Tuning a minibinder against an anti-anti-sigma factor

The starting design is a 92-residue minibinder, and its target is an anti-anti-sigma factor from Actinomycetes.

Target sequence: MDPGSVHVLYEPRATRVVLTGEIDAELGPDLLEAAEDALSSGRPVQVDAHHVTFMDSTGLAFLARLASRSKAHRVTLIRPPAVVKFLIETTNIVQLLDVVDEEPGLTSAAARTADDDGPQPA

Starting binder sequence: SRRVLLEIAFFFARFAREVRRAEREGRDAEGSLTLSERSNSYRLDLSFRRDGRTETVSLEAQKDGRTLTATADAKDYFEEAQERVRDFFLSQ

This is the structural model for those sequences.
């Protein structure tokens, strides 16, 4: 059997949560642990959803938990497939997330945040 | 309502998973959803068919006697079909 998976990677500037495959109730305990690990890391949380093939209420609850509990930084959701996009739009949790269609850092300077280096006027 | 829209979204997700299995197994696939909320009755039937090289998805949505039908290439299925069903069930 090849169920879904969740992995937490601690990177220098972010905590990356990688979701793969079918995200359902069988993954529930691992998702709870990953959410707690990511939220306690003190770093911005990035959820990589590029290889998700299925999601139900379990995966949606995981995203909602991260989005609502990440106080210091908005959670980034990276390359979500259509199935994930429709779920987060239907529940309106998309309002609490930064959804990107490319890996962070591959986006042009025009996508920079308020604390990024801006061009120097001058 | 939001409950009906969520059930539709979950159903489309389950059907997409079934279509991927059907593609690997070389077969057709079908799925049905029936919901009631207050005084409204909703039904959604999806089918995936292989006909030679062509793969299509067909839908039939019913709300209180009104019917929407549509067919599309499987590669374009989820975004257009799901939006059309959503709009159809929200109308009236």
């Amino acid at each position: 059997m090849d169920p879904g998976s969740v992995h937490v990677l601690y990177e220098p500037r972010a905590t990356r949560v990688v979701l793969t495959g079918e995200i359902d109730a069988e993954l529930g305990p691992d998702l709870l642990e990953a959410a707690e690990d990511a939220l306690s890391s003190g770093r911005p949380v990035q959820v990589d959803a590029h290889h998700v093939t299925f999601m139900d209420s379990t995966g949606l609850a995981f995203l909602a938990r991260l989005a609502s509990r990440s106080k210091a930084h908005r959670v980034t959701l990276i390359r979500p497939p259509a199935v994930v996009k429709f779920l987060i739009e239907t529940t309106n949790i998309v309002q609490l997330l930064d959804v990107v269609d490319e890996e962070p850092g591959l986006t042009s300077a025009a996508a920079r945040t308020a604390d990024d280096d801006g061009p120097q006027p001058a | 309502s939001r409950r009906v829209l969520l059930e539709i979204a979950f159903f489309f997700a389950r059907f997409a998973r079934e279509v991927r299995r059907a593609e690997r197994e070389g077969r057709d696939a079908e799925g049905s959803l029936t919901l009631s909320e207050r005084s409204n009755s909703y039904r959604l039937d999806l089918s995936f068919r292989r006909d030679g090289r062509t793969e299509t998805v067909s839908l039939e949505a019913q709300k209180d006697g009104r019917t929407l039908t549509a067919t599309a290439d499987a590669k374009d299925y989820f975004e257009e079909a799901q939006e059309r069903v959503r709009d159809f069930f929200l109308s009236q």

The binder's first helix supplies most of the contacts. Its L6 lies against target T90 and T91, its F10 against D56, S57 and L87, and its A13, R14 and R17 around F54. Binder R17 also forms a salt bridge with target E22, while binder R2 and R20 hydrogen-bond to the backbone of target T90 and T53, respectively. From the binder's second helix, Q82 and E83 rest on target F86.

All structures and changes in binding here are predictions, not measurements. Every mutation is in the binder, and each variant is compared with the baseline, the best design up to that point.

Would you be able to tell me whether R2→N/F78→T damages the modelled interface?

Result: Yes, binding likely suffers, and the variant has no reliable pose. Asparagine may be too short to keep the hydrogen bond from binder R2 to target T90. Binder F78, in the second helix, has no stable target contact, but a small polar threonine could disturb the helix's packing. Either mutation could be responsible.

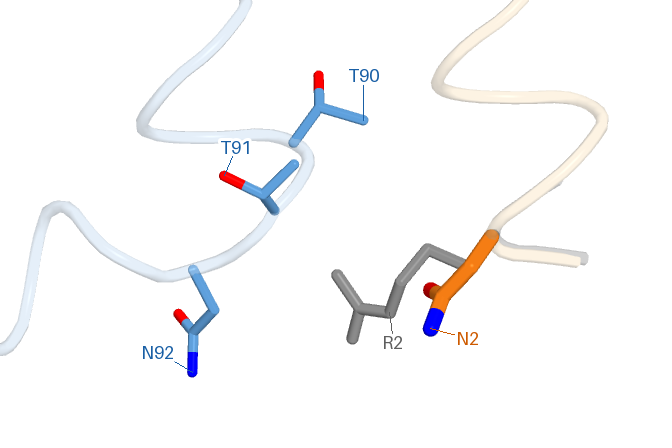
R2→N laid onto the baseline pose near target T90, T91 and N92, with the old side chain gray, the new one orange and target residues blue. These views use one predicted model apiece and draw its polar contacts as dashes; a bond that most other predictions lack is treated as absent in the text.

Should F10→Y/A13→E be considered a gain-of-binding variant in the model?

Result: No, it is predicted to lose a great deal of binding, and its placement is uncertain. The variant adds a hydroxyl to the ring that meets target D56, S57 and L87, and puts a charge where a methyl group meets target F54. Burying either polar group could be costly.

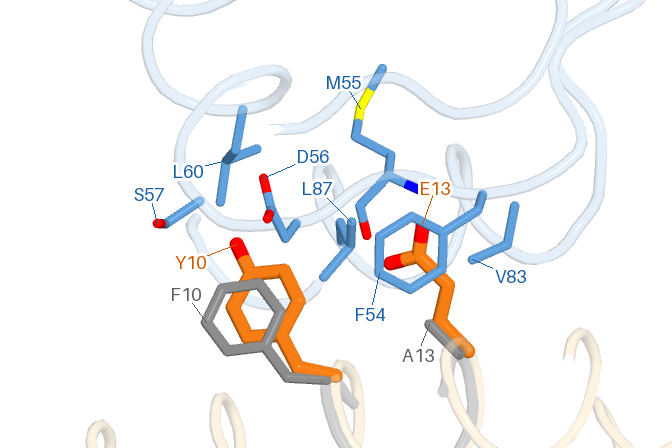
F10→Y/A13→E on the baseline pose, with target F54, D56, S57 and L87.

Does R20→H/Q82→V confer improved predicted recognition of the target?

Result: No, modelled recognition worsens sharply, with no trustworthy pose. Histidine lacks the reach of the arginine that hydrogen-bonds to target T53. Valine, replacing the glutamine against target F86, branches close to the backbone and suits helices less well. Both are plausible causes.

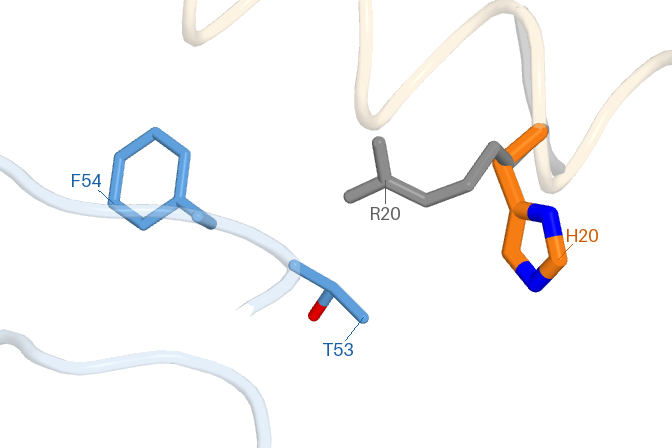
R20→H on the baseline pose, beside target T53 and F54.

Does A81→L/Q82→A weaken predicted binding?

Result: No, it strengthens it greatly in the model. Binder position 81 makes no lasting target contact before or after, and the alanine at 82 still rests on target F86. Binder A9 now meets target F86 and T90, and binder F78 meets target A82, although binder L6 loses its packing on T90. A shorter side chain at 82 may let the helices settle closer, but the two mutations cannot be separated. Both enter the baseline.

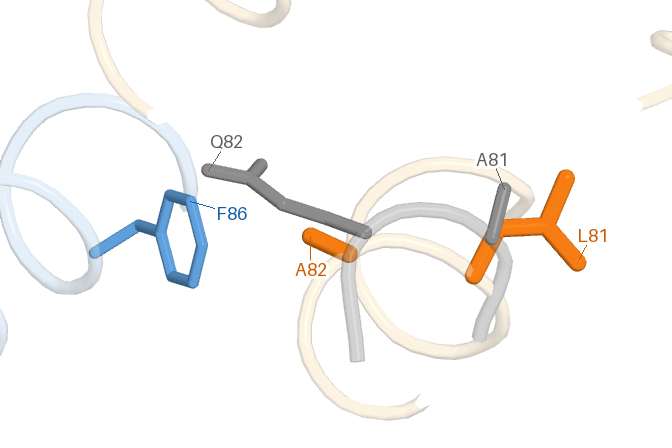
A81→L/Q82→A beside target F86.

Would you be able to tell me whether L5→H/F78→L harms the predicted interface?

Result: Yes, binding likely suffers badly. Position 5, in the binder's first helix, only grazes target T90 as either residue. Leucine at 78 keeps the phenylalanine's contacts with target A82 and V83 but loses F86, while binder R86 gains a hydrogen bond to target T90. These modest shifts do not clearly explain so large a drop.

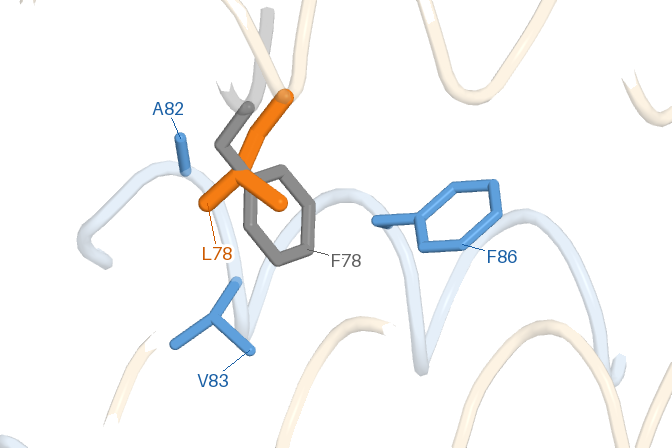
F78→L with target A82, V83 and F86.

Should L6→Q/R20→I count as a predicted gain of binding?

Result: No, it is expected to lose binding heavily. Binder L6 brushes target T90 and T91 in this baseline, and the polar glutamine holds neither. Binder R20 forms a salt bridge with target D2 and lies against T53, whereas the uncharged isoleucine only skims T53. A new contact between binder A13 and target L87 apparently cannot compensate.

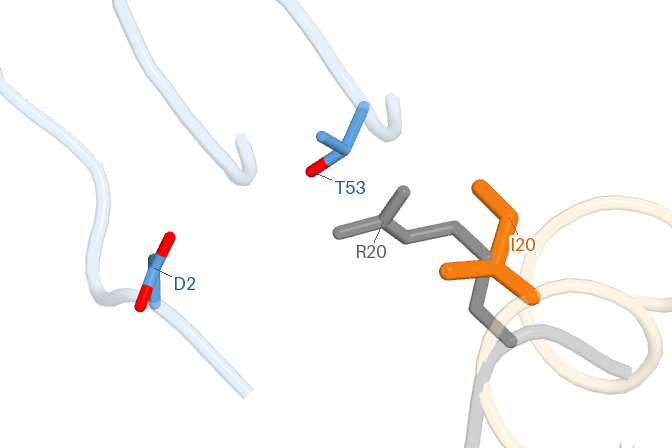
R20→I with target D2 and T53.

Does L5→N/A9→L improve recognition in the model?

Result: No, predicted recognition is much worse, and no dependable pose emerges. Binder A9 fits against target F86 and T90, where leucine may be too bulky. Asparagine replaces a leucine that hardly reaches target T90, but it is a poor helix former and may also contribute.

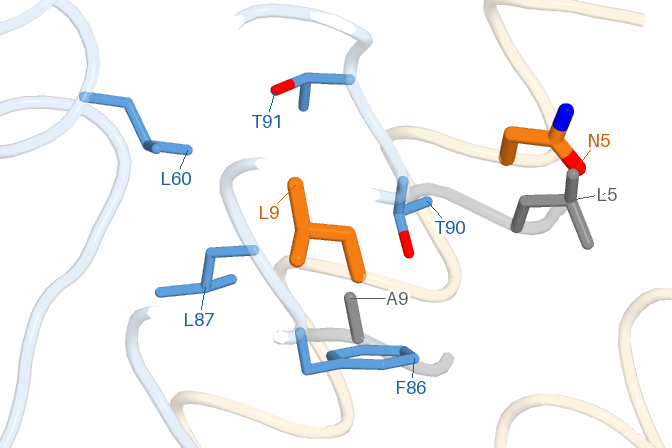
L5→N/A9→L on the baseline pose, near target F86, L87 and T90.

Does A13→V/R20→S weaken computed binding?

Result: Yes, it is predicted to. Valine at 13 keeps the alanine's contact with target F54 and adds V83 and L87, and binder R14 also packs against F54. The short serine at 20, however, loses both the salt bridge to target D2 and the contact with T53. That loss may outweigh the added packing, though the valine's own effect is unknown.

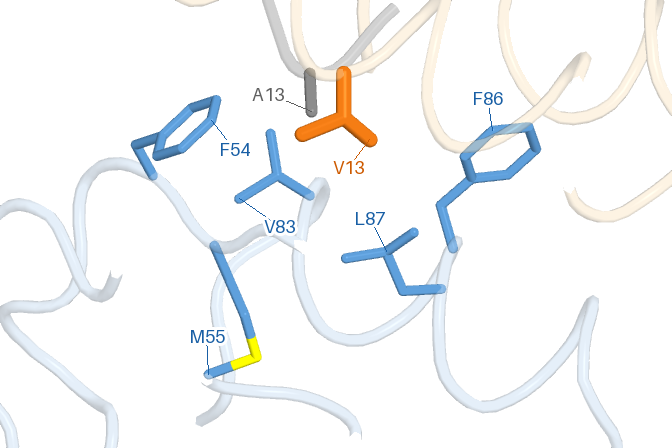
A13→V among target F54, V83 and L87.

Would you be able to tell me whether A13→M/R17→L damages the modelled interface?

Result: Yes, binding likely suffers severely, and the pose is unresolved. Methionine needs much more room beside target F54 than alanine does. Leucine at 17 might still cover F54, but it cannot reproduce the arginine's salt bridge with target E22. Crowding, the lost charge or both could be at work.

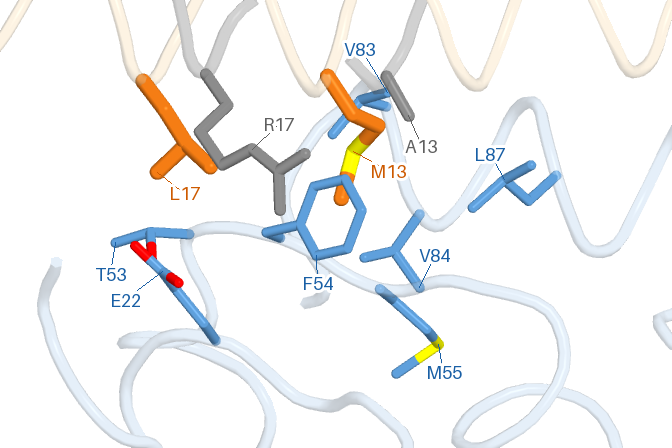
A13→M/R17→L on the baseline pose, with target E22, F54, V83 and L87.

Should F78→V be considered a gain-of-binding variant in the model?

Result: Yes, it is predicted to gain binding. The phenylalanine covers target A82, V83 and F86, while valine packs only on A82. In exchange, binder I8 reaches target F86 and binder A9 reaches L87. A compact side chain here probably lets the first helix seat better, so this single mutation improves the design while itself touching less. It joins the baseline.

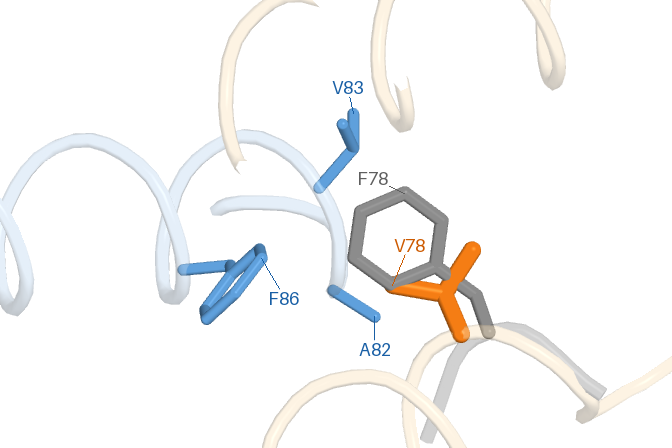
F78→V with target A82, V83 and F86.

Does A72→V/Y77→W confer improved predicted recognition?

Result: Yes, modelled recognition improves. Neither position 72, in the binder's fourth strand, nor 77, in its second helix, holds a target contact before or after. Elsewhere, binder L6 regains target T90 as binder A9 loses it, and binder R86 packs on target F86 and forms a salt bridge with E89. The larger side chains may act indirectly by adjusting the binder's own packing. Both are carried forward.

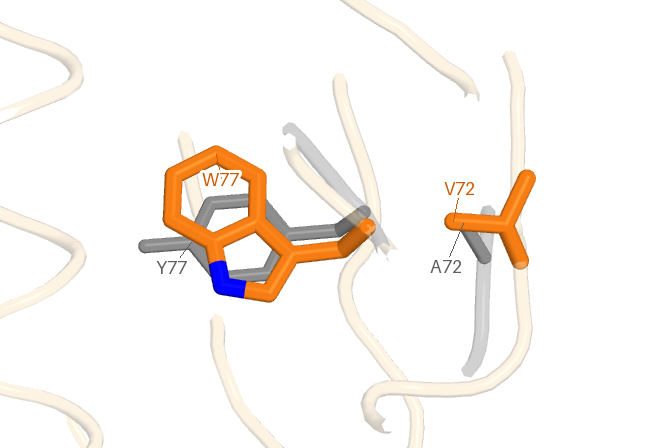
A72→V/Y77→W, with no target residue near enough to show.

Does I8→F/F12→V weaken predicted binding?

Result: Yes, in the model it does. Both original residues, in the first helix, lie against target F86. Valine at 12 keeps that contact, but phenylalanine at 8 does not. Binder A9 trades target L87 for T90, and binder R86 loses target F86 and E89. Moving the aromatic bulk one helical turn seems to spoil the fit around target F86.

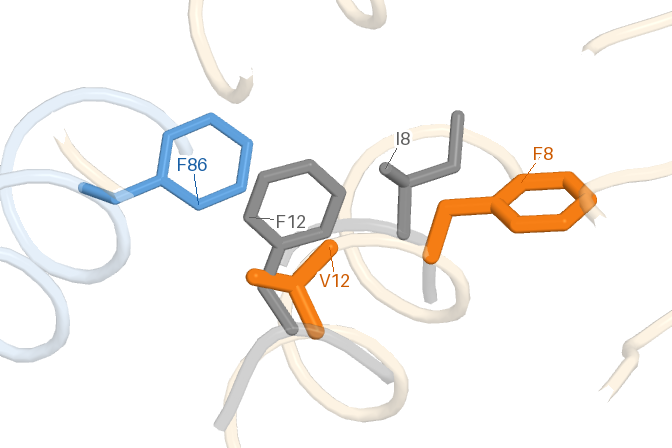
I8→F/F12→V beside target F86.

Would you be able to tell me whether R20→H alone damages the modelled interface?

Result: Yes, binding likely suffers greatly. The arginine forms a salt bridge with target D2, hydrogen-bonds to the T53 backbone and packs along T53. Histidine, shorter and mostly uncharged, keeps none of this, and binder R86 also slips off target F86. As a lone mutation, this shows the value of R20 and suggests that reach and positive charge matter here.

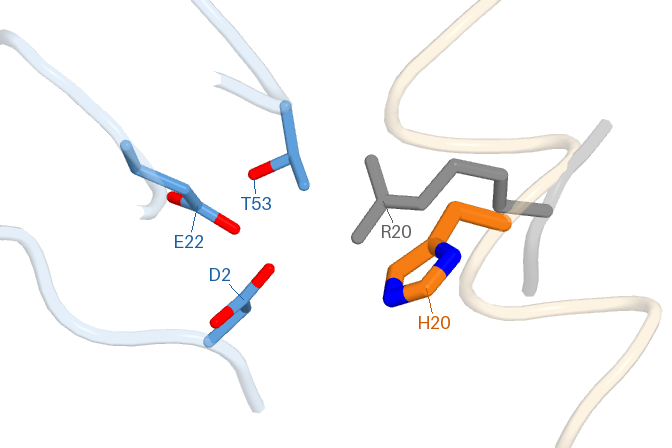
R20→H with target D2, E22 and T53.

Should D64→N/F89→L count as a predicted gain of binding?

Result: No, the expected effect on binding is about neutral. Binder position 64 lies in a loop and 89 in the second helix, and neither engages the target before or after. Binder R86 loses its packing on target F86, which suggests that this contact is dispensable. The variant is not kept.

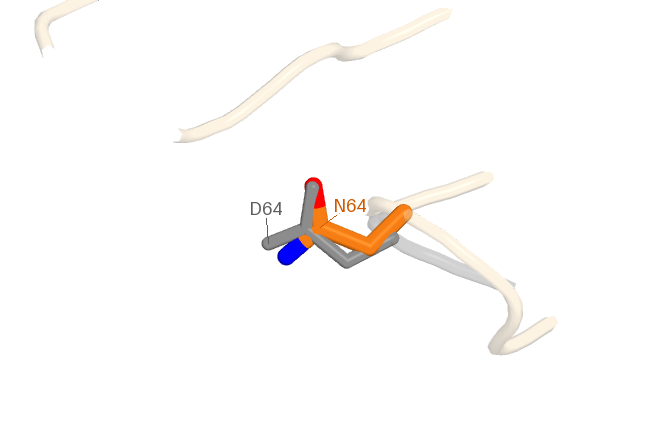
D64→N, with no target residue within drawing range.

Does F10→K/E30→D improve recognition in the model?

Result: No, predicted recognition worsens. Binder F10 spans target D56, S57, L60 and L87, while lysine only grazes L87, and binder L5 takes over target T90 from L6. Position 30, in the binder's first strand, has no stable target contact either way. The likelier cause is the loss of hydrophobic packing at 10, despite the negative target D56 nearby.

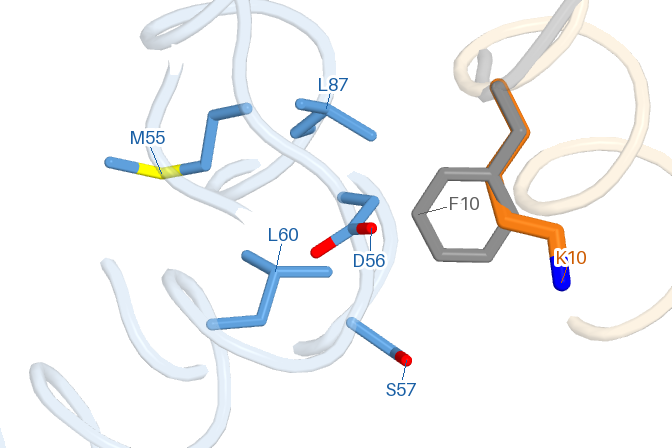
F10→K among target D56, S57, L60 and L87.

Does R14→E/V78→M weaken computed binding?

Result: Yes, it is predicted to weaken it greatly. Glutamate at 14 still lies on target F54, but reverses the charge near a surface bearing the acidic E22 and D56. Methionine at 78 adds target F86 to the valine's contacts with A82 and V83, while binder L6 loses target T91 and binder A9 loses L87. Repulsion, or renewed bulk at 78 displacing the first helix, could explain the drop.

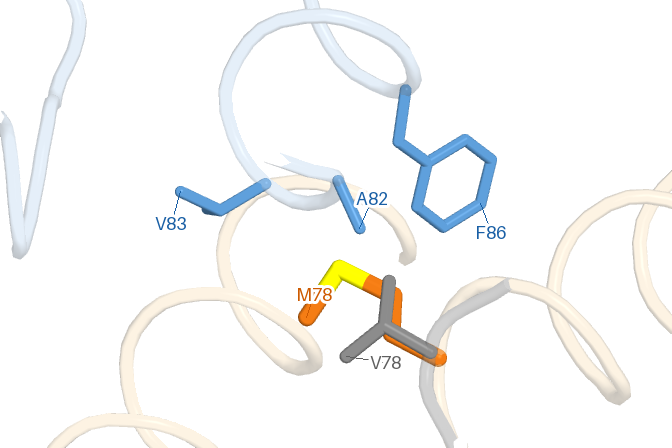
V78→M with target A82, V83 and F86.

Would you be able to tell me whether F10→L/R53→D harms the predicted interface?

Result: No, binding likely holds. Leucine at 10 keeps target D56 and L87, though it gives up S57 and L60. Binder L6 loses target T90 and T91, while binder L5 picks up T90. Binder position 53, in a loop, makes no steady target contact as either residue. Leucine seems to supply enough hydrophobic bulk, but with no gain the baseline stays.

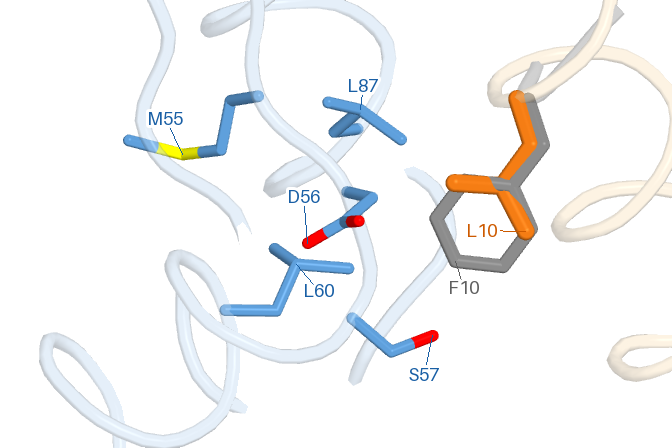
F10→L among target D56, S57, L60 and L87.

Should F12→Y/E79→D be considered a gain-of-binding variant in the model?

Result: No, it is predicted to lose much of its binding. Tyrosine at 12 rests on target F86 just as phenylalanine does, and position 79, in the second helix, skims target A82 either way. The contacts do not explain this outcome. A poorly accommodated hydroxyl or aspartate's weak helix preference might.

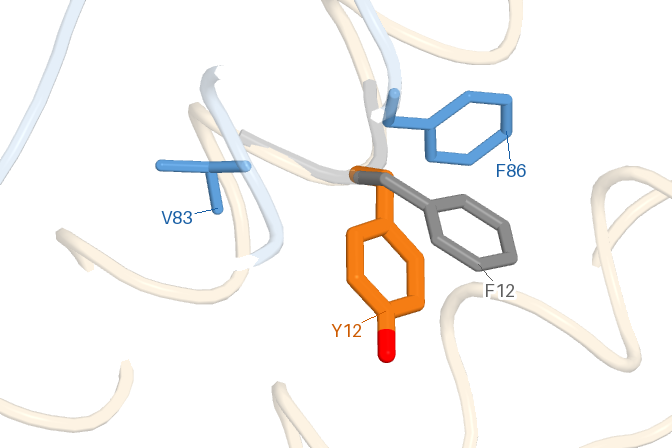
F12→Y near target V83 and F86.

Does F10→V confer improved predicted recognition?

Result: No, modelled recognition falls steeply. Valine touches target F54 and D56 but loses S57, L60 and L87. Binder L6 also leaves target T90 and T91, binder L5 moves onto T90, and binder R86 leaves target F86. Valine is probably too short to reach L87 as phenylalanine and leucine do. Since the lysine variant fares less badly, side-chain length may matter here alongside hydrophobicity.

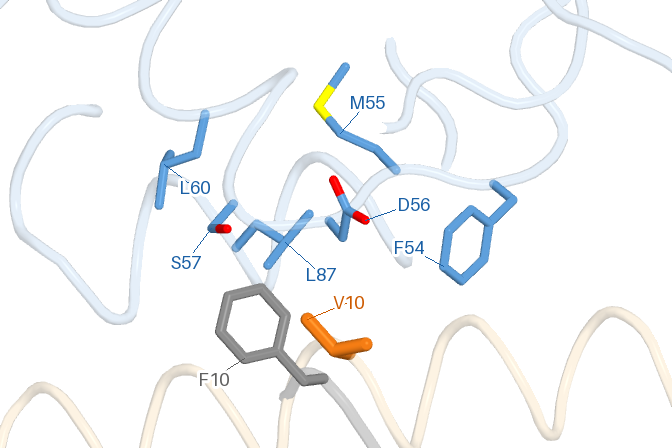
F10→V with target F54, D56, S57, L60 and L87.

The best design overall carries A72→V/Y77→W/F78→V/A81→L/Q82→A. It is predicted to bind far better than the start, and its interface is modelled with confidence.

Final binder sequence: SRRVLLEIAFFFARFAREVRRAEREGRDAEGSLTLSERSNSYRLDLSFRRDGRTETVSLEAQKDGRTLTATVDAKDWVEELAERVRDFFLSQ

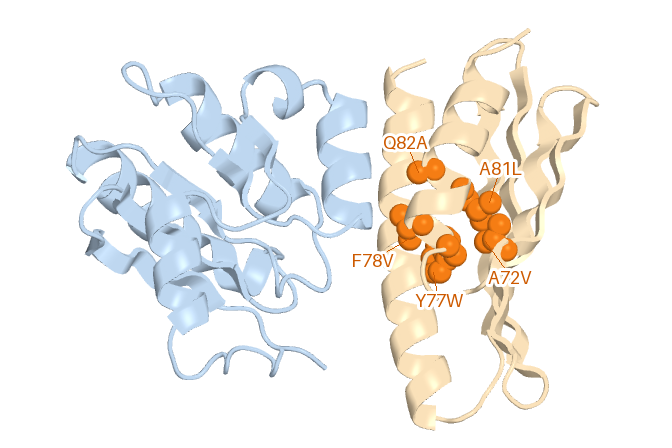
The final complex, with the target pale blue, the binder pale orange and side chains that differ from the start as orange spheres.

For this target, the predictions favor a hydrophobic helix face with arginines toward one end. Binder position 10 needs a sizeable nonpolar side chain against target D56, S57, L60 and L87. Phenylalanine reaches all four, and leucine appears tolerated. Binder I8, A9 and F12 gather around target F86, L6 covers T90 and T91, and A13 and R14 lie on F54. Binder R17 and R20 pair with target E22 and D2, and the evidence is most direct for R20, which also holds T53.

On the second helix, the predictions favor compact residues: valine at 78 against target A82 and V83 and, less certainly, alanine at 82 against target F86. Binder R86 adds a salt bridge to target E89. Larger hydrophobic residues at binder 72, 77 and 81 accompany predicted gains without engaging the target.

The predictions argue against shortening binder R20, placing valine at 10 or restoring phenylalanine at 78. Paired mutations also suggest avoiding a charge at 10 or 13, bulk at 9 or 13, and the loss of positive charge at 14 or 17.